# Mutating a minibinder against an Aeromonas DUF3168 protein

Our target is a DUF3168 domain-containing protein from Aeromonas.

Here is its sequence: MDVLTALAGYLESRGVGKVGKSIFVSEMPNETEGILLFITGEGLQRHTDVSRYFRGTVFVATRARGYQRSGDIAKAVFDVMDFEGLAANGMRILICQPEALPSPFGRDESGFTEWLSSYELALTIE

And here is the starting minibinder: MSEQIIRIAIRLARYIKDHPMTDLDQKERLLKQLRQLAKMIRAAGENSDDYREFERLAEEVLESQ

The predicted pose of the binder on its target:
């Protein structure tokens, strides 16, 4: 079980998209609009004070044709990635909070406008 | 590490290099994200053409700040 799958399901449950069609974990198809969730190469790190307690950062890249449309998708993710208490996949996500507003950063090879945002997570494994 | 994530990081670095920003808050957000991505990519220990391109570009961008 991993945290990215839990977050993808959460986004779907909040009406942001569909897992496997517009919400993807770690890799997404070429020339596809949508939302890509990925985590730092260090992964979740154990907090020294509490056993089974982990913290980390999740990145969300969104892309679509058109600045307005891609920004609307990025905002939809941002609007729901601020929460406390989510139980999923043998984990309890204690807090998820944005580190900053989503930012546009250009276009990919397919001409999609891209936005990047990042979210601080704290969780326990049950 | 997915090559897709490294290519996202390359595009971010290139964007910061090629687009002067007067919004200092936006610039700092992008630079913070670039630093986080660089740390992630370096920790992955990759040795690909995209990895080397990213490292060169990120060093150029971050040292100019």
């Amino acid at each position: 079980m991993d945290v990215l799958t839990a977050l993808a399901g959460y986004l779907e449950s909040r009406g942001v998209g569909k897992v496997g069609k517009s919400i993807f974990v770690s890799e997404m198809p070429n020339e596809t609009e949508g939302i890509l969730l990925f985590i730092t190469g260090e992964g979740l790190q154990r907090h020294t004070d509490v056993s089974r307690y982990f913290r980390g950062t999740v990145f969300v890249a969104t892309r679509a044709r058109g600045y307005q449309r891609s920004g609307d998708i990025a905002k939809a993710v941002f609007d729901v990635m601020d929460f406390e208490g989510l139980a999923a996949n043998g984990m309890r996500i204690l807090i998820c909070q944005p580190e900053a507003l989503p930012s546009p950063f250009g276009r990919d090879e397919s001409g999609f406008t891209e936005w990047l945002s990042s979210y601080e997570l704290a969780l326990t494994i049950e | 590490m997915s090559e897709q994530i490294i290519r996202i990081a390359i595009r971010l670095a290139r964007y910061i290099k090629d687009h002067p920003m007067t919004d200092l808050d936006q610039k700092e957000r992008l630079l913070k994200q670039l630093r986080q991505l660089a740390k992630m990519i370096r920790a992955a220990g990759e040795n690909s053409d995209d990895y080397r391109e990213f490292e060169r570009l990120a060093e150029e961008v971050l040292e100019s700040q």

Every structure and every effect on binding that follows is a prediction, plausible but never measured.

## R29N and Q36K

We begin with R29N and Q36K, both in the binder's second helix, and computed binding goes up. Q36 lies against the target's F59 and hydrogen bonds to E99. Lysine keeps the F59 contact, forms a salt bridge with E99 and adds a hydrogen bond to T57. Meanwhile, the binder's R29 rests on the target's A100 and hydrogen bonds to S103, whereas asparagine only grazes that area.

Lysine seems the likelier source of the gain, since it brings a positive charge to a glutamate, but we cannot separate the mutations. Both are carried forward, and this variant becomes the current lead.

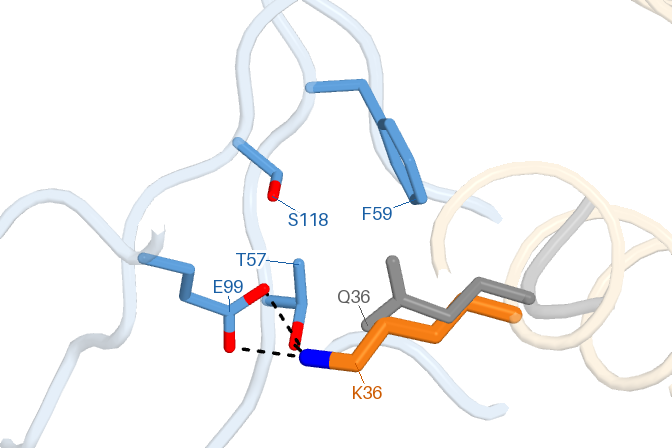
Q36K, with the old side chain in gray, the new one in orange and target residues T57, F59, E99 and S118 in blue. Dashes in these pictures mark polar contacts in a single prediction; only those that persist from model to model count as bonds in the text.

## R11F and A43N

Now take R11F in helix 1 with A43N in helix 2. Computed binding goes down sharply. In the current lead, R11 leans on the target's D108 and makes a salt bridge with E114, while A43 touches the target's E42. The variant cannot be placed reliably, so we have no new contacts to examine. A reasonable guess is that an uncharged ring suits this acidic patch poorly. We keep neither mutation.

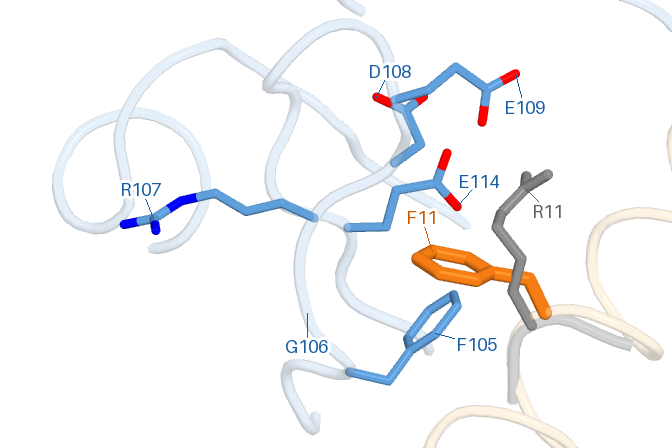
R11F beside target residues F105, D108, E109 and E114.

## M1Q, Q4P and K36Y

With M1Q, Q4P and K36Y together, computed binding falls a long way. The prediction settles on no dependable arrangement, so consider what is removed. The binder's M1 touches the target's T40, its Q4 hydrogen bonds to the backbone of target M28, and its K36 pairs with target E99. Proline cannot offer glutamine's hydrogen bond and may disturb helix 1, and tyrosine cannot supply lysine's charge. Any of these changes could matter, and the current lead stands.

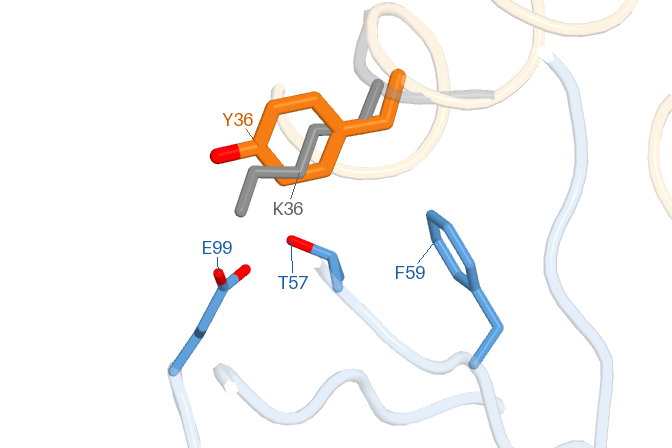
K36Y with target residues T57, F59 and E99.

## L37R and A44S

This variant carries L37R and A44S in helix 2, and computed binding goes down steeply. L37 sits against F38 and F59, aromatic residues on the target's strands, whereas A44 only brushes the target's G41. The variant's position is too uncertain to read, but forcing a charge onto that greasy surface is the more obvious suspect. Both mutations are dropped.

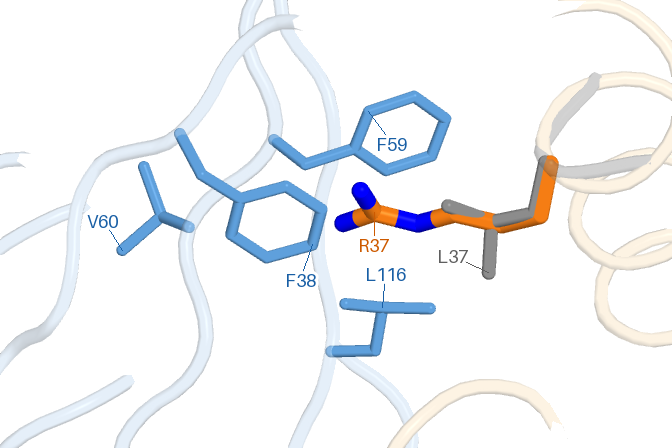
L37R, with the variant laid onto the earlier design's pose, near target residues F38, F59, V60 and L116.

## I5L and R11K

What about I5L and R11K, both in helix 1? Computed binding goes down by a large margin. Yet leucine touches the target's F38 just as isoleucine does, and lysine preserves the salt bridge to target E114, although it lies against F105 instead of D108. Elsewhere, the binder's Y15 loses target G106, and its A43 loses target E42.

These modest shifts hardly explain so large a fall. Exact side-chain shape may matter at either position, and the current lead keeps I5 and R11.

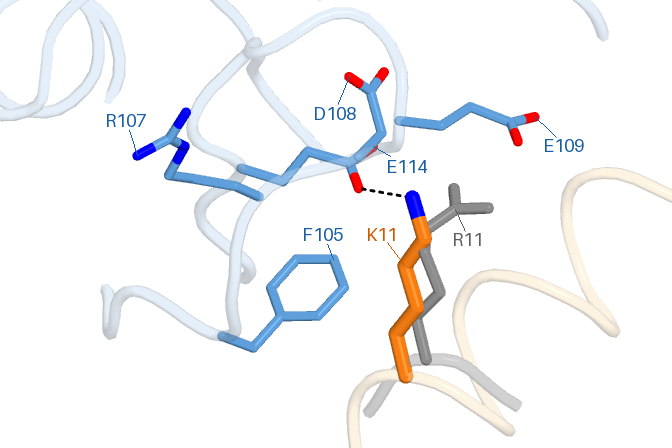
R11K among target residues F105, D108, E109 and E114.

## A44I

Here is a single mutation in helix 2, A44I, and it sends computed binding down. Alanine is just within reach of the target's G41, and the larger isoleucine finds no lasting contact. The contacts give no clear reason for the loss, though isoleucine is generally less comfortable in a helix. Alanine stays.

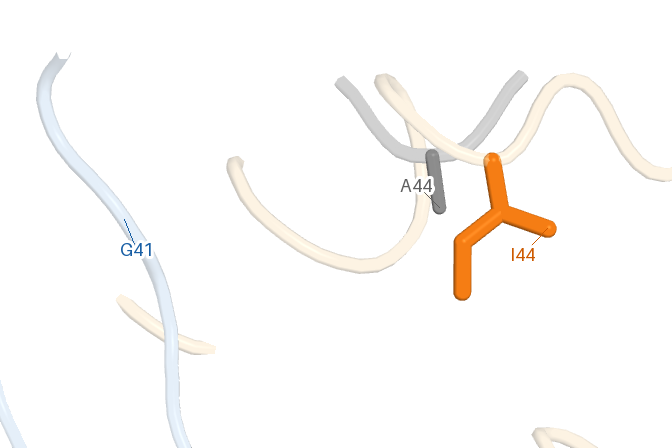
A44I next to target residue G41.

## Q4L and L12I

Back in helix 1, Q4L and L12I bring computed binding far down. Leucine at position 4 lies against the target's E27, M28 and L36, but gives up glutamine's hydrogen bond to the M28 backbone. Isoleucine at position 12 keeps target F105 and adds L116. Over in helix 2, L30 and A43 come away from the target's S103 and E42, respectively.

Notice that the mutated residues touch more of the target, to no predicted benefit. The lost hydrogen bond or a shifted fit may outweigh that packing. We leave both mutations behind.

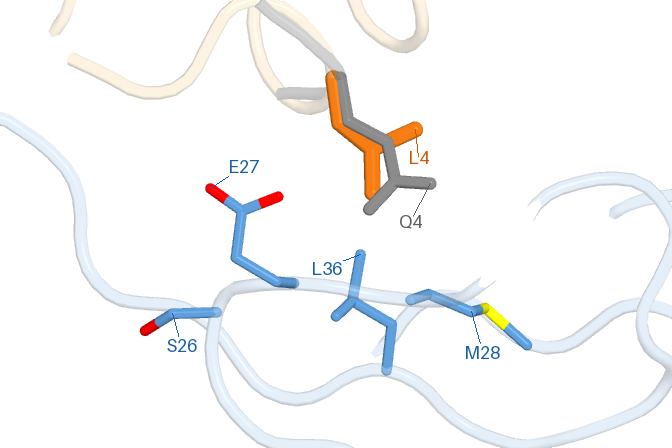
Q4L with target residues S26, E27, M28 and L36.

## Q33M

Next comes Q33M, alone in helix 2. Computed binding goes up. Glutamine contacts the target's L116, while methionine spreads across F59, L116, S117 and S118. Because nothing else is mutated, we can credit this position, and the likely reason is that a flexible nonpolar chain fits against phenylalanine and leucine better than a polar amide does.

The surroundings adjust too. Among other shifts, the binder's K39 gains a salt bridge with target E42, and its M40 moves from target F59 to F38. M33 joins the current lead.

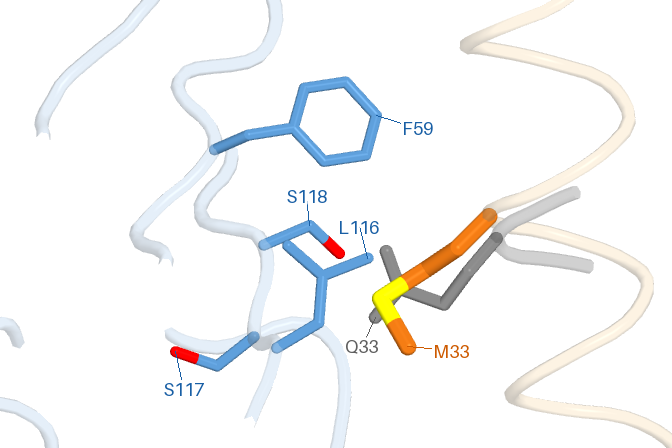
Q33M against target residues F59, L116, S117 and S118.

## Q4W and R11N

When Q4W is combined with R11N, computed binding drops heavily. Tryptophan still hydrogen bonds to the target's M28 backbone, and it lies against E27, M28, L36 and R63. Asparagine at position 11 keeps only target F105, losing arginine's contact with D108 and its salt bridges to E109 and E114.

The binder's R7 picks up target E114, but also sits near the target's R63, a like charge. Poorer charge pairing could explain the result, as could the bulk of tryptophan. Neither mutation is kept.

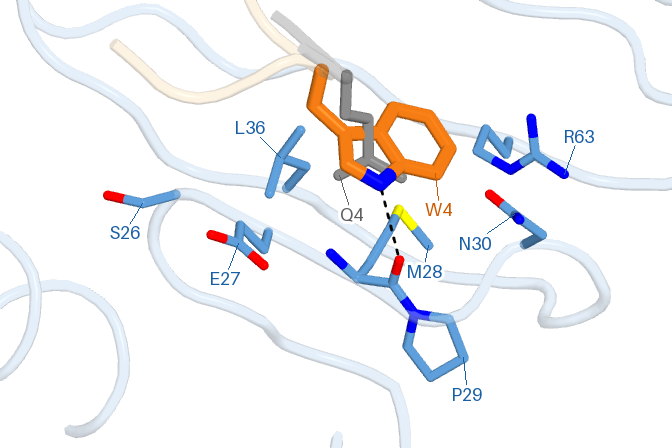
Q4W surrounded by target residues including E27, M28, L36 and R63.

## R11N and L30Y

Now R11N is paired with L30Y, and computed binding goes down. Asparagine again touches the target's F105 without engaging the acidic residues. In helix 2, tyrosine keeps leucine's contact with target S103 and reaches P104, hydrogen bonding to its backbone, while the binder's M33 slips off target S118. The missing salt bridges are a plausible cause, though tyrosine may share the blame. The current lead is unchanged.

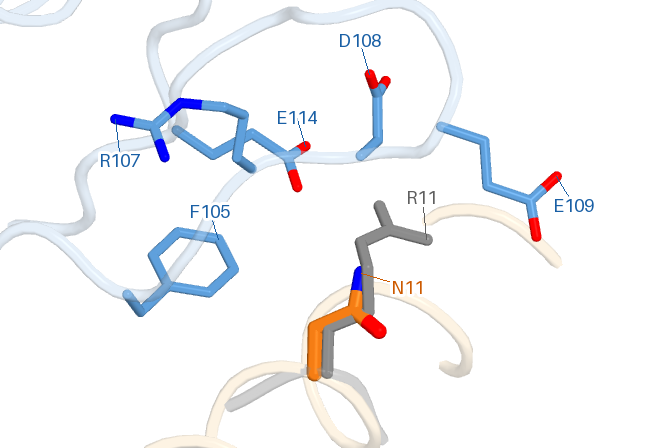
R11N near target residues F105, D108, E109 and E114.

## E28R

E28R reverses a charge in the binder's helix 2, and computed binding stays about level. Neither glutamate nor arginine holds a contact with the target, which probably explains the indifference. The binder's M40 loses touch with target F38 at no evident cost. The mutation is not carried forward.

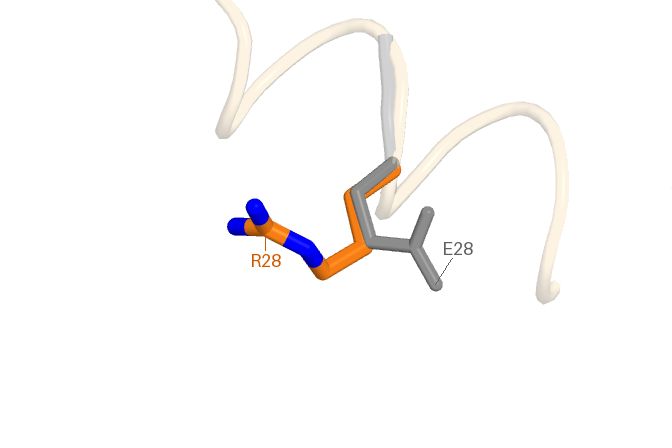
E28R, with no target residue close enough to be drawn.

## M21V

With M21V, in the loop between the binder's helices, computed binding hardly moves. This position stays clear of the target with either side chain. Once more the binder's M40 leaves target F38, suggesting that this particular contact is dispensable. We stay with methionine.

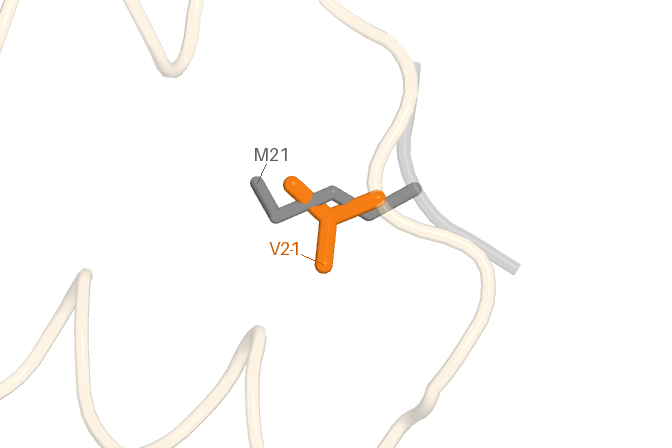
M21V, which has no target residue near enough to show.

## L30I

L30I swaps a helix 2 leucine for its isomer. Down goes computed binding. Both side chains rest on the target's S103, so the contacts do not explain the difference. Isoleucine branches closer to the backbone, which might alter the local fit or strain the helix. The current lead retains L30.

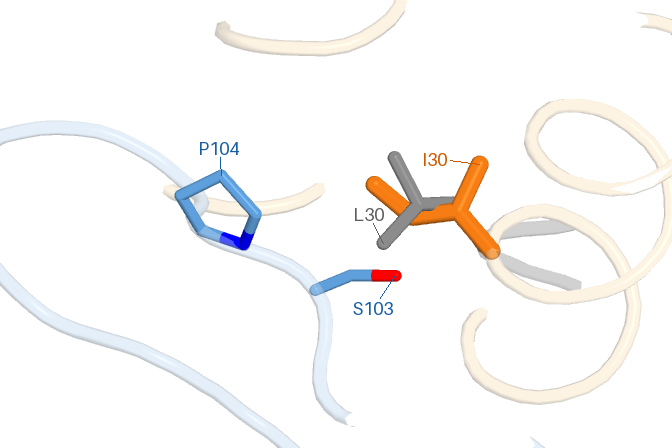
L30I beside target residues S103 and P104.

## D25E, Q26Y and K39Q

This variant brings D25E, Q26Y and K39Q to helix 2, and computed binding goes up. Position 25 has no stable target contact before or after. Q26 only skims the target's S103 and P104, whereas tyrosine settles against both and hydrogen bonds to the P104 backbone. K39Q gives up the salt bridge to target E42, and the binder's Q4 gains contact with target E27.

Aromatic rings often sit well against proline, so tyrosine is an attractive explanation, although this variant does not isolate it. All three mutations enter the current lead.

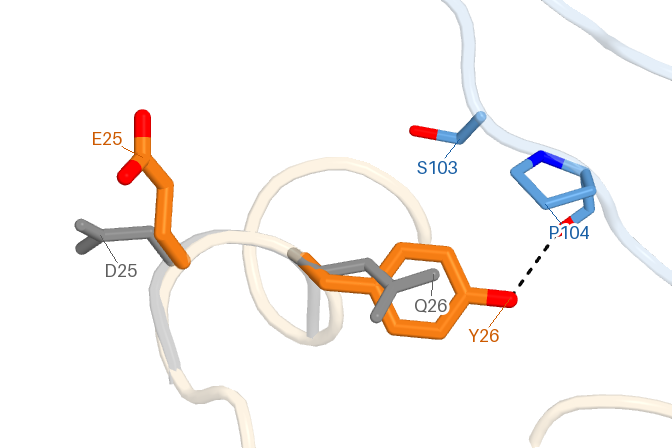
Q26Y and D25E with target residues S103 and P104.

## D18E and Y26Q

Put D18E in helix 1 together with Y26Q, and computed binding goes down. Neither acid at position 18 engages the target. Glutamine at position 26 loses tyrosine's hydrogen bond and scarcely reaches the target's S103 and P104. Farther off, the binder's Q4 no longer nestles against target E27 and M28. This supports a useful role for Y26, provided D18E is as harmless as it looks. We adopt neither.

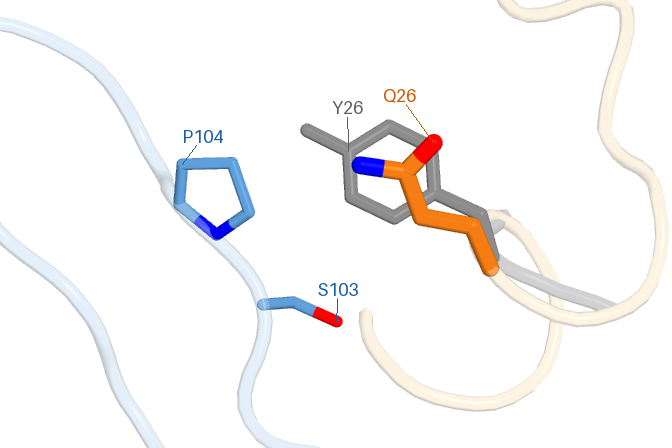
Y26Q next to target residues S103 and P104.

## R11Y and Y15I

R11Y and Y15I lie a turn apart on helix 1, and with them computed binding plunges. In the current lead, R11 forms salt bridges with the target's E109 and E114, and Y15 covers target F105 and G106. No trustworthy placement emerges for the variant. Losing the charge, the ring at position 15, or both presumably loosens this part of the helix from the target. R11 and Y15 remain.

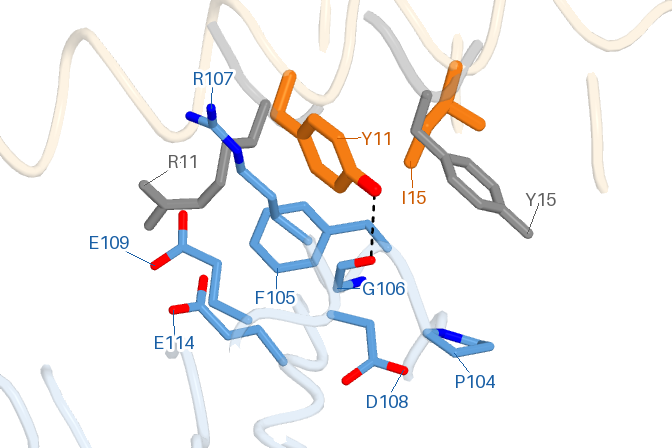
R11Y and Y15I with target residues including F105, G106, D108, E109 and E114.

## Y26Q and M40Y

Here Y26Q comes with M40Y, and computed binding is essentially unchanged. In this variant, glutamine does reach the target's P104 and makes the backbone hydrogen bond itself. Tyrosine at binder position 40 touches the target's T40, as methionine does. The binder's N29 and L30 gain contacts with target L101 and F105, respectively, while its L37 loses target F38.

Perhaps engaging P104 matters more than which residue does it, or perhaps M40Y offsets a loss. The current lead stays as it is.

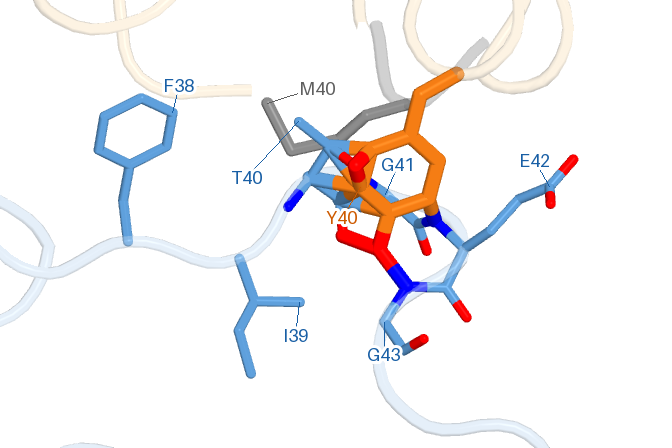
M40Y along the target stretch from F38 to G43.

## Y26Q and A44I

Combining Y26Q with A44I takes computed binding down. Glutamine makes only glancing contact with the target's S103 and P104, without the hydrogen bond, and position 44 holds no contact as either residue. A new salt bridge from the binder's R7 to target E109 does not make up the difference. Remember that A44I alone also lowers computed binding, so we cannot pin this on Y26Q. Neither is kept.

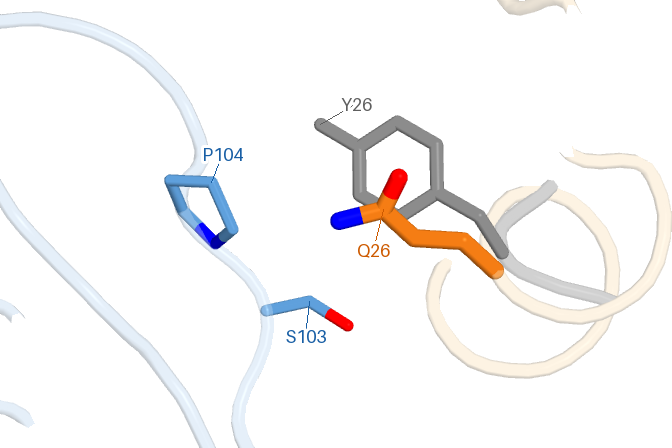
Y26Q shown with target residues S103 and P104.

## The design with D25E, Q26Y, R29N, Q33M, Q36K and K39Q

The current lead is our best design overall. Its computed binding is far above that of the starting design, and its interface is predicted with confidence.

Here is its sequence: MSEQIIRIAIRLARYIKDHPMTDLEYKENLLKMLRKLAQMIRAAGENSDDYREFERLAEEVLESQ

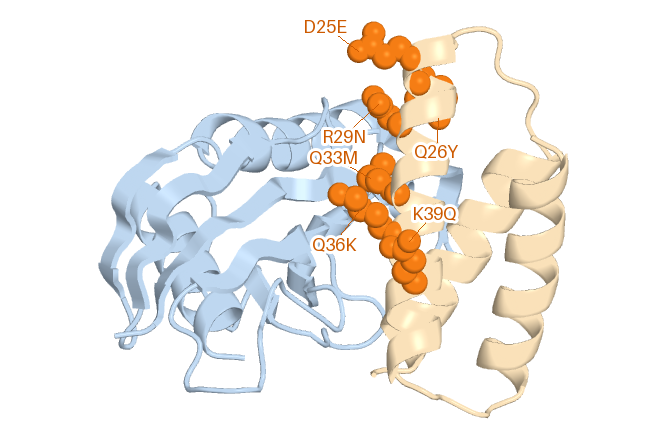
The whole final complex, with the target in pale blue, the binder in pale orange and the side chains that differ from the start as orange spheres.

## What this target wants from a binder

So what do the predictions favor? First, they favor nonpolar side chains over the target's strands. The binder's I5 and L37 cover target F38, its I8, L12 and Y15 gather around target F105, and its M33 and L37 meet target F59. Methionine at position 33, which also reaches target L116, is the one gain traced to a single mutation.

Second, they favor positive charges facing the target's acidic residues: R11 with target E109 and E114, and K36 with target E99 and E120. Every variant that replaces R11 has lower computed binding, even with lysine, although each carries another mutation too.

Third, they favor side chains that hydrogen bond to the target's backbone, with Q4 reaching target M28 and Y26 reaching target P104. Glutamine at position 26 manages this only sometimes.

As for what to avoid, the predictions argue directly against isoleucine at binder positions 30 and 44. Less directly, because these come in combinations, they argue against arginine at position 37 and against proline or large hydrophobic residues at position 4. The mutations tried at binder positions 21 and 28, away from the target, make little difference. And a side chain that touches more of the target does not guarantee higher computed binding, especially when the variant gives up a hydrogen bond or a salt bridge along the way.